# A nanobody against a PqqD family protein

The surface this nanobody covered, on a PqqD family protein from Nitrobacteraceae, combined strands bearing hydrophobic and charged side chains with a leucine-rich helical stretch and nearby loops.

Target sequence: MQYYTTEVPKIISKEFDDEVVLANYDSGLYYSLADSGAKVWLALRAGASDQSIITAFAGKFPAAADVEASVRAFIAHLVREGLIVPADSGDQNAGPSLDLLHEFQAPVLDRFDDLKELLLLDPVHDVDEAGWPVKADDVR

Starting nanobody: EVQLVESGGGLVQAGGSLRLSCAASGSTSKILETGWYRQAPGKQRVVVASILLEIPPMYSNSVKGRFTISRDNAKNTVYLQMNSLKPEDTAVYYCWLRKVRGGPYWGQGTQVTVSS

A model of the two together, with the target as the first chain:
């Protein structure tokens, strides 16, 4: 049983109606989480353990294959991207909100670097040393 | 599929104030970043102020303390309040918006001219 924290420096999140968007504003990478992936993320942010998340999904979708393996792989992916970090404690009462999920689909972390990377890596302006692309057409 | 329309530009004396507005229409959900750029004659387009997701607004050093960016989500409108204007603020000001999936989108620009 492992807890995680989502309070990682330079990582920000926003919950939209049908997805969660994460951004690392040091790297300029951003990510999208939908369906089961969004539910896993929100549960982790609320302090849930990996095991309590797996148990909740397995309870709601008893016929689904590979629930534990796919949730553990997704959490490992979040760790590899630096979006969460292991924590010593959490909230034993926390768990995912699964009321609106119709089926279990393996959670997926979509990663995007095509717009923000260009803006963050080209410090050609006199602003806060963050820099912006000089060619607006290149950002489209 | 997103249209941006700037307004509020014009001619103003040094020390004066202007408020720019940028109304967004079309498919305006899931905004990742929005803000203002400006382009002075013969120069590159440079950032003035921006809002990325939920973090506090960012400003260029040349406008900090004088300009304030704000956002009204109910009206899909972004504002730039420009105070203590200087002749070097003279430029075409462009509104800019990027969605999580889509963009960037640019307005046509609004001229700001600060006379000495």
């Amino acid at each position: 049983m492992q807890y995680y924290t989502t309070e990682v420096p330079k990582i920000i999140s926003k919950e939209f109606d049908d997805e969660v968007v994460l951004a690392n504003y040091d790297s300029g990478l951003y990510y999208s989480l939908a369906d089961s992936g969004a539910k896993v993320w929100l549960a982790l942010r609320a302090g849930a353990s990996d095991q309590s998340i797996i148990t909740a999904f397995a309870g709601k979708f008893p016929a689904a294959a590979d629930v534990e393996a796919s949730v553990r792989a997704f959490i490992a992916h979040l760790v590899r991207e630096g979006l969460i970090v292991p924590a010593d404690s959490g909230d034993q009462n926390a768990g995912p909100s699964l009321d609106l999920l119709h089926e279990f689909q393996a959670p997926v972390l979509d990663r995007f670097d095509d717009l923000k990377e260009l803006l963050l890596l080209d410090p050609v302006h006199d602003v806060d040393e963050a820099g912006w692309p000089v060619k607006a057409d290149d950002v489209r | 599929e997103v249209q941006l329309v700037e307004s509020g530009g014009g001619l103003v004396q040094a020390g004066g104030s202007l408020r720019l507005s940028c109304a967004a229409s079309g498919s305006t959900s899931k905004i990742l970043e929005t803000g203002w750029y400006r382009q002075a004659p013969g120069k590159q387009r440079v950032v003035v102020a921006s809002i990325l997701l939920e973090i506090p607004p960012m400003y260029s050093n040349s406008v900090k303390g004088r300009f304030t960016i704000s956002r009204d989500n109910a009206k899909n409108t972004v504002y730039l309040q420009m105070n203590s204007l200087k002749p070097e603020d003279t430029a075409v000001y462009y509104c800019w918006l990027r969605k999580v999936r889509g963009g960037p989108y640019w307005g046509q620009g609004t001229q700001v001219t600060v006379s000495s």

All structures and binding changes here were computed, and none was measured. Numbering is sequential along each chain, with no antibody scheme. Each design introduced two binder mutations into the template, meaning the best design so far.

## The acidic loop and neighbouring strands

The first design changed Lys30 to Glu in CDR1 and Tyr59 to Lys in CDR2. Lys30 had rested on target Phe16 and formed salt bridges with Asp18 and Glu19, while Tyr59 had no steady partner. The predicted effect was negative. No reliable binding pose emerged, possibly because the acidic loop repelled the new glutamate.

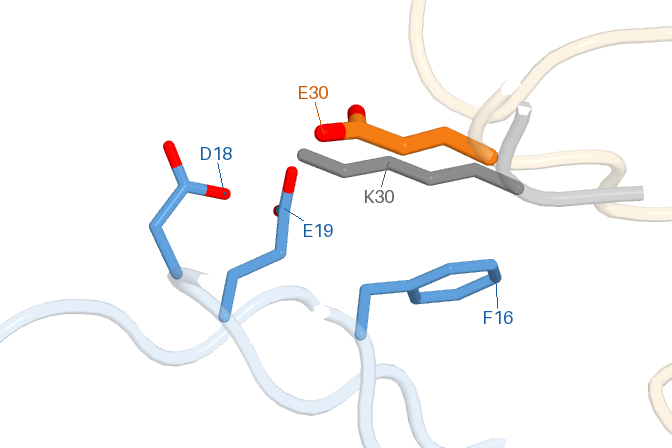
Lys30 to Glu, with the old side chain gray, the new one orange, and target Phe16, Asp18 and Glu19 blue. These views use one predicted model apiece and draw its polar contacts as dashes; the text goes by what most predictions agree on, which may be fewer bonds.

Next came Ile55 to Thr in CDR2 and Pro104 to Ala in CDR3. Only Ile55 had steady contacts, with target Ile12 and Tyr25. This design was predicted to bind better and became the template. Thr55 kept both contacts, and Ala104 made none. In a shifted pose, binder Arg101 traded its hydrogen bond to target Ser32 for a backbone bond to Tyr30 and packing against Phe112, which may explain the gain.

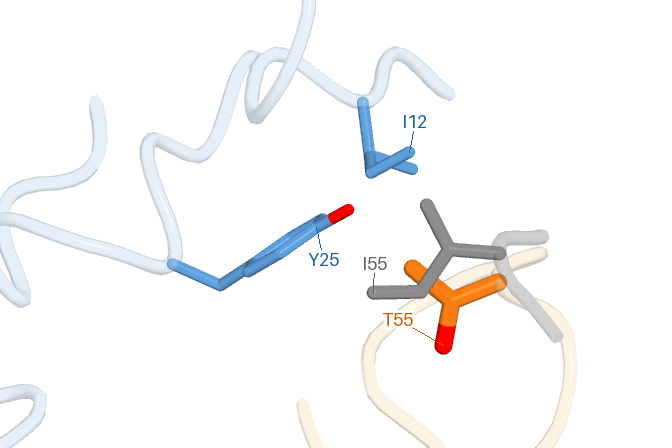
Ile55 to Thr beside target Ile12 and Tyr25, with the old binder overlaid on the new pose.

Lys30 to Met and Arg98 to Pro replaced two salt-bridging residues, the first paired with target Asp18 and Glu19, the second, in CDR3, with Asp114. The predicted effect was strongly negative. The binder could not be placed reliably, perhaps because both charges were gone or because proline distorted CDR3.

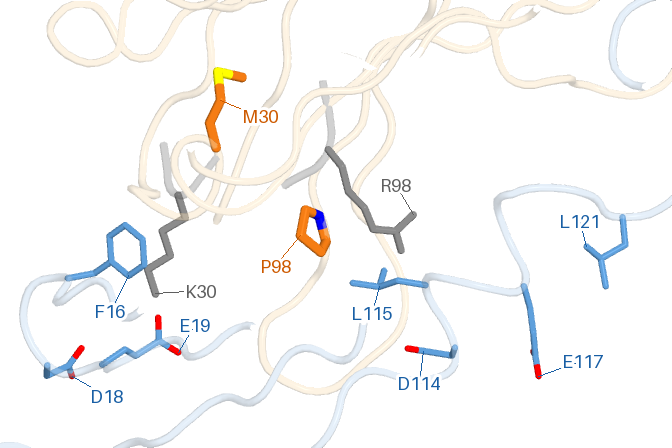
Lys30 to Met and Arg98 to Pro, with target Asp18, Glu19 and Asp114.

## CDR2 and CDR3 across the strands

Pro57 to Leu and Met58 to Ile altered two CDR2 residues with no lasting contacts. The predicted effect was positive, and both were carried forward. Leu57 reached target Tyr25 and Ile58 reached target Val127, while a shift brought binder Leu53 onto target Phe16. Broader hydrophobic coverage probably helped.

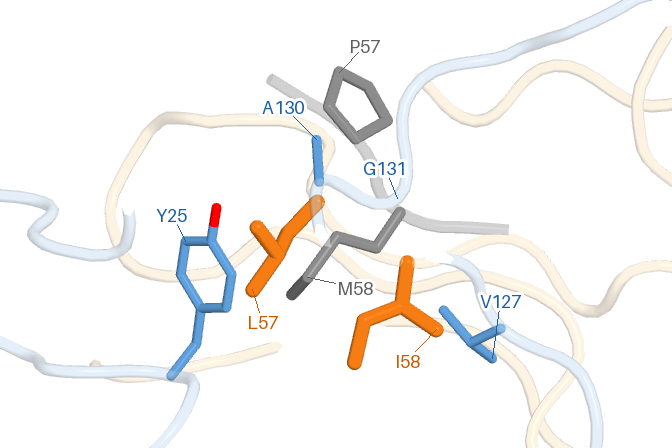
Pro57 to Leu and Met58 to Ile near target Tyr25 and Val127, with the old binder overlaid.

Leu53 to Val was paired with Arg98 to Tyr. Leu53 had spanned target Ile12, Ser13, Lys14, Phe16 and Val21, and Arg98 had held target Asp114. The pair was predicted to bind worse. Tyr98 hydrogen-bonded to target Tyr30 and Asp114 and lay against Leu115 and Leu118, but Val53 retained only target Ile12 and Lys14. Valine's shorter reach may have outweighed the additions.

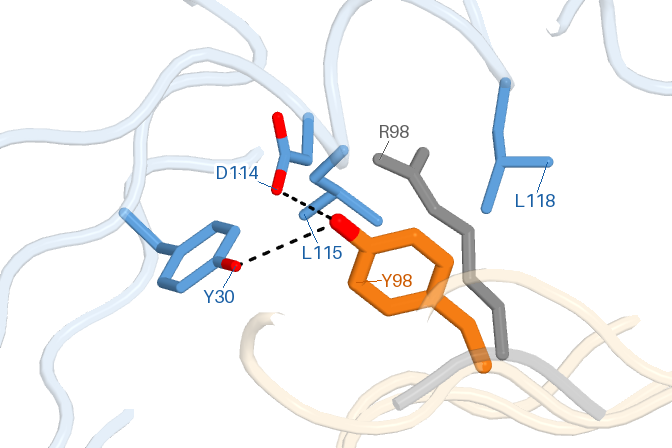
Arg98 to Tyr among target Tyr30, Asp114, Leu115 and Leu118, with the old binder overlaid.

Thr55 to Ser and Trp96 to Leu trimmed residues touching target Ile12 and Leu118, respectively. This had a negative predicted effect. Ser55 only grazed Ile12, and Leu96 found no steady partner, suggesting that the smaller side chains left gaps.

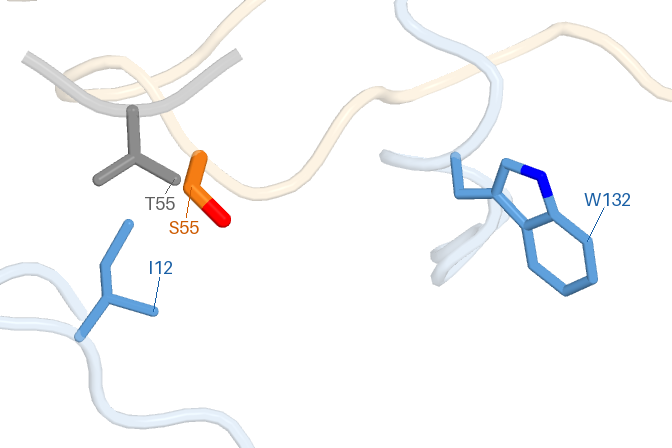
Thr55 to Ser, with target Ile12 and Trp132.

Leu53 to Gly removed the side chain spanning the strands, while Val100 to Ile enlarged a CDR3 residue resting on target Val21. The design was predicted to bind far worse. Ile100 added target Phe16 and Phe112, but Gly53 merely brushed target Lys14. Losing leucine's packing, perhaps with a looser CDR2 backbone, was the likelier cause.

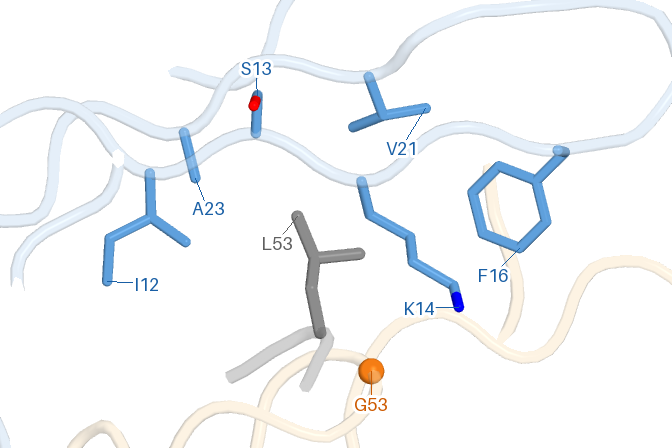
Leu53 to Gly over target Ile12, Ser13, Lys14, Phe16 and Val21.

Another design combined Pro56 to Leu, at a position without steady contacts, and Val100 to Tyr, over target Val21. Its predicted effect was strongly negative. Leu56 met target Tyr25 and Pro133, and Tyr100 spread across target Glu19, Val21, Tyr30 and Phe112 and hydrogen-bonded to Ser32. However, binder Leu52 and Leu53 each lost some strand contacts, so the added bulk may have displaced CDR2.

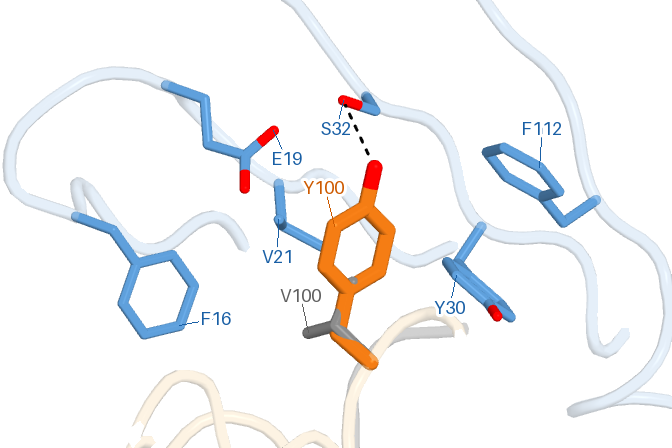
Val100 to Tyr among target Glu19, Val21, Tyr30, Ser32 and Phe112.

Val100 to Trp, again over target Val21, came with Arg101 to Leu, whose arginine had engaged target Glu19, Tyr30 and Phe112. The result was predicted to bind worse. Trp100 hydrogen-bonded to Glu19 and packed widely, but Leu101 kept only Phe112. The ring apparently could not make up for the lost salt bridge and backbone hydrogen bond.

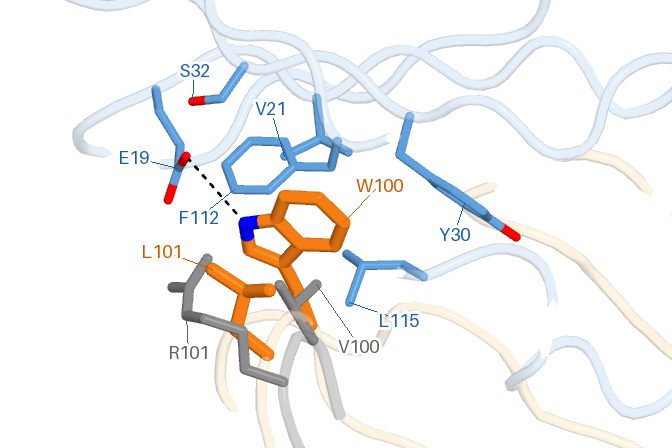
Val100 to Trp and Arg101 to Leu near target Glu19, Tyr30 and Phe112, with the old binder overlaid.

## Between the strands and the helix

Leu32 to Ile in CDR1 accompanied Thr55 to Lys. Leu32 had touched target Tyr30 and Leu115, and Thr55 target Ile12. A large negative effect was predicted. Lys55 still touched Ile12, but Ile32 lost Leu115, and binder Val100 lost target Val21. Branching nearer the backbone may have limited the reach of residue 32, though these losses hardly explain so large an effect.

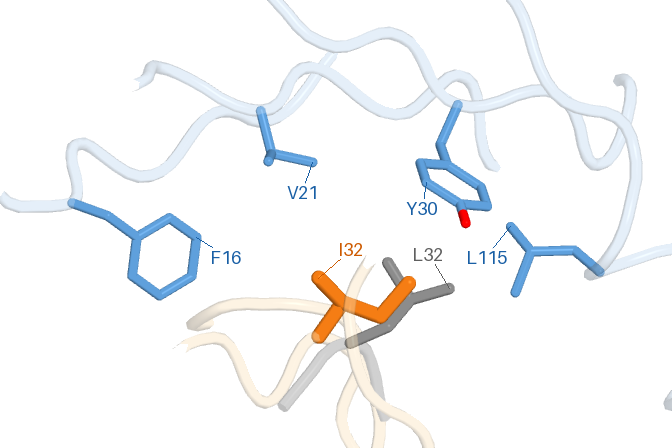
Leu32 to Ile, with target Phe16, Val21, Tyr30 and Leu115.

Glu54 to Tyr and Arg98 to Ala replaced residues salt-bridged to target Lys14 and Asp114, respectively. This design was predicted to bind better and took over as the template. Tyr54 lay against target Lys14 and Phe16, while Ala98 skimmed target Leu115 and Leu118. As the pose moved, binder Leu32 gained target Leu119, and binder Leu53 exchanged target Phe16 for Leu22. Hydrophobic burial plausibly outweighed the salt bridges, which often contribute little when exposed to water.

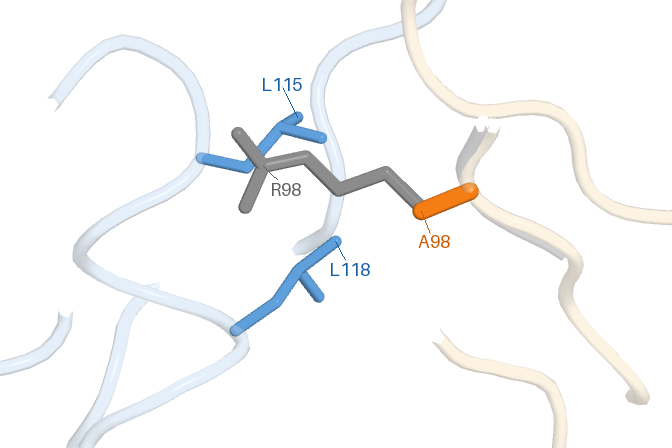
Arg98 to Ala beside target Leu115 and Leu118, with the old binder overlaid.

Leu32 to Trp was tried with Ala104 to Tyr. Leu32 had linked target Tyr30, Leu115 and Leu119, whereas Ala104 had only grazed target Leu115 and Leu118. The predicted effect was negative. Tyr104 packed against the latter pair and hydrogen-bonded to target Glu117, but Trp32 moved over to target Ile12 and its neighbours, and binder Leu53 lost Ile12. The indole probably competed with CDR2 for space.

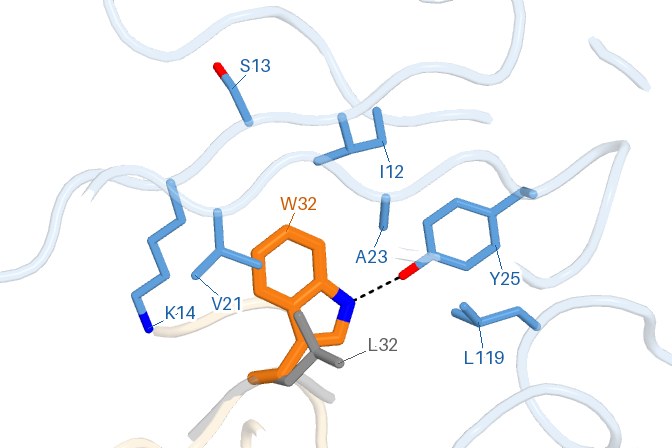
Leu32 to Trp near target Ile12, Lys14, Val21 and Tyr25, with the old binder overlaid.

Leu53 to Ile and Leu57 to Ile changed only side-chain branching. Leu53 had covered target Ile12, Ser13, Lys14, Val21 and Leu22, and Leu57 had touched target Ile12 and Tyr25. These isomers were predicted to bind far worse. Ile53 kept just Ile12 and Lys14, and Ile57 had no lasting contact, suggesting that shape mattered beyond hydrophobicity.

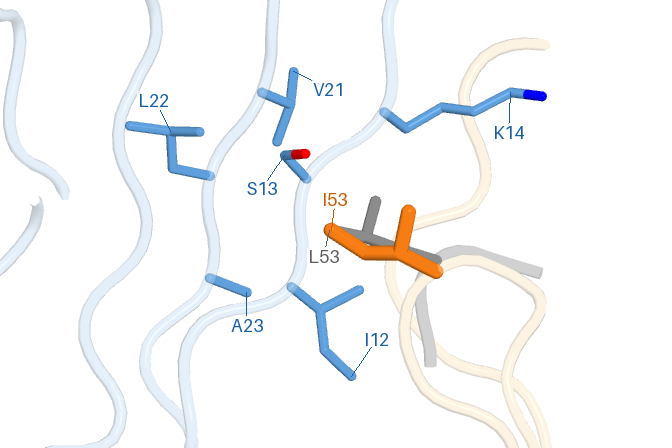
Leu53 to Ile over target Ile12, Ser13, Lys14, Val21 and Leu22.

Leu32 to Ile and Leu53 to Asp revisited the leucines reaching from target Tyr30 to the helix and lying across the strands. Their predicted effect was negative. Ile32 held only Tyr30, and Asp53 only target Lys14, now with a salt bridge. That charge pair seemingly could not replace the lost packing.

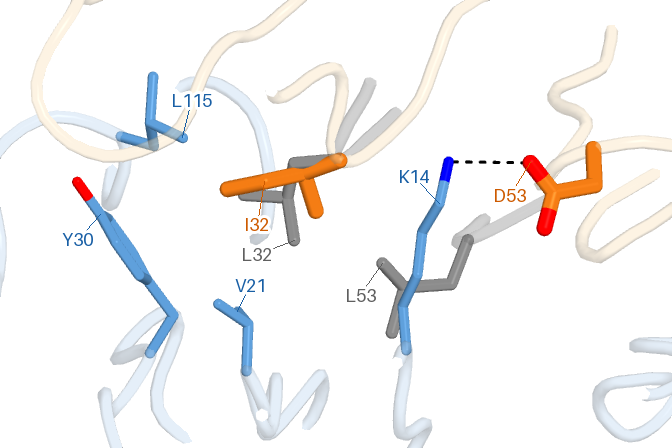
Leu32 to Ile and Leu53 to Asp near target Lys14 and Tyr30, with the old binder overlaid.

## Along the helix

Glu33 to Phe and Ser50 to Met replaced one residue resting on target Leu119 and another just brushing Leu121. The predicted effect was about neutral, so the template stayed. Both new side chains met Leu119, and Phe33 added target Leu118, but binder Leu32 lost Leu119. Packing may simply have been redistributed.

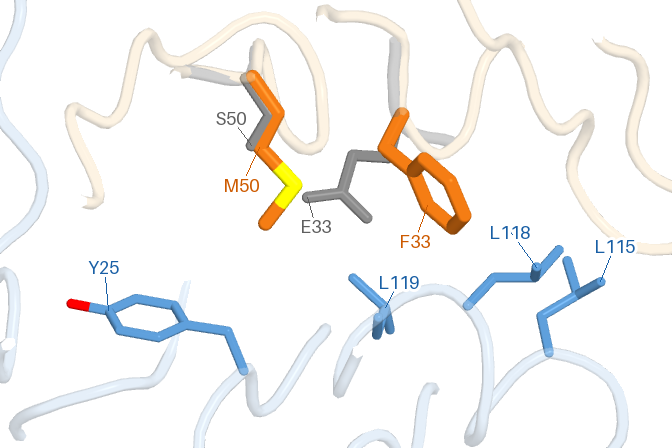
Glu33 to Phe and Ser50 to Met near target Leu118 and Leu119, with the old binder overlaid.

Leu32 to Ala shortened the residue touching target Tyr30, Leu115 and Leu119, while Ile58 to Leu reshaped one now on target Leu121. This combination was predicted to bind far worse. Ala32 retained only Tyr30, Leu58 had no steady partner, and binder Arg101 lost its backbone hydrogen bond. Reduced packing around the helix was a likely cause.

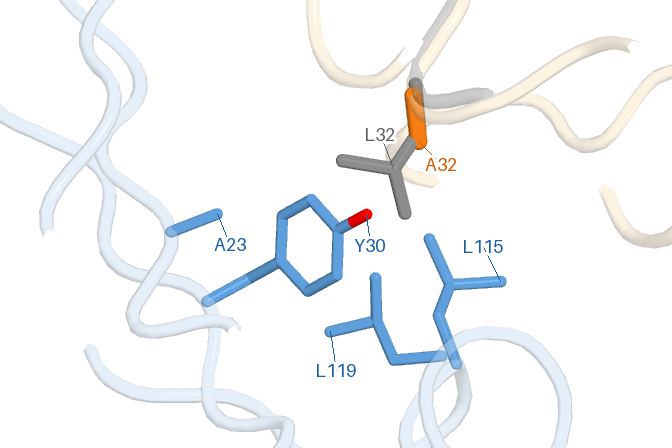
Leu32 to Ala, with target Ala23, Tyr30, Leu115 and Leu119.

Ala98 to Leu was combined with Tyr105 to Phe. Ala98 had lightly touched target Leu115 and Leu118, and Tyr105 had no regular contact. Predicted binding was essentially unchanged, and neither mutation was kept. Phe105 stayed unengaged, while Leu98 gained Leu118 as binder Trp96 lost it, apparently an even exchange.

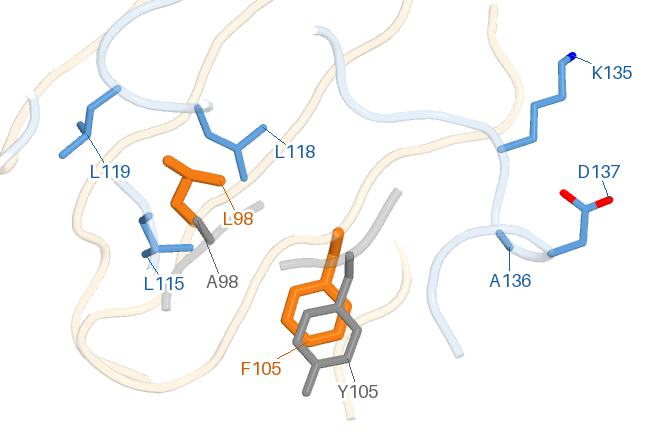
Ala98 to Leu and Tyr105 to Phe, with target Leu115, Leu118 and Leu119.

## The whole interface

The best design carried Glu54 to Tyr, Ile55 to Thr, Pro57 to Leu, Met58 to Ile, Arg98 to Ala and Pro104 to Ala. It was predicted to bind far better than the starting nanobody, with a confidently modelled interface.

Final sequence: EVQLVESGGGLVQAGGSLRLSCAASGSTSKILETGWYRQAPGKQRVVVASILLYTPLIYSNSVKGRFTISRDNAKNTVYLQMNSLKPEDTAVYYCWLAKVRGGAYWGQGTQVTVSS

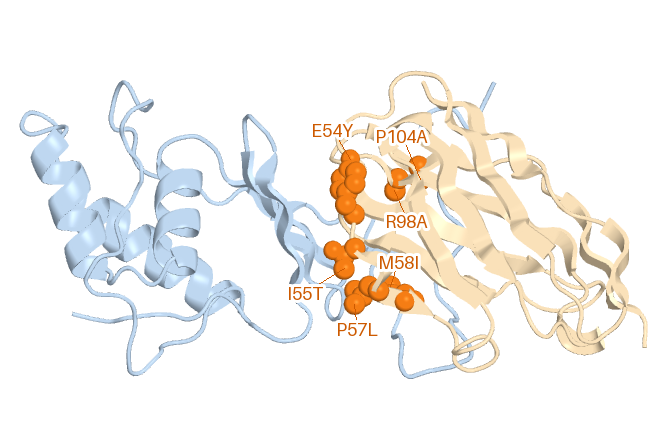
The final complex, with the target pale blue, the binder pale orange and the mutated side chains as orange spheres.

Because mutations came in pairs, preferences at single positions remain inferences. The predictions favored leucine at binder position 53, across the target strands, and at 32, between target Tyr30 and the helix. Around these sat Leu52 and Leu57 on target Ile12 and Tyr25, aromatic Tyr54 on target Lys14 and Phe16, Ile58 on target Leu121, and Trp96 on target Leu118. The binder framework extended the interface, with Tyr37 against target Trp132 and Pro133.

The predictions also favored keeping positive charges at binder positions 30 and 101, facing the target's acidic Asp18–Glu19 loop, whereas the salt bridges from 54 and 98 were dispensable. They disfavored designs that shortened or reshaped the two central leucines, enlarged Val100, or added bulk that gained contacts at the expense of CDR2's fit on the strands.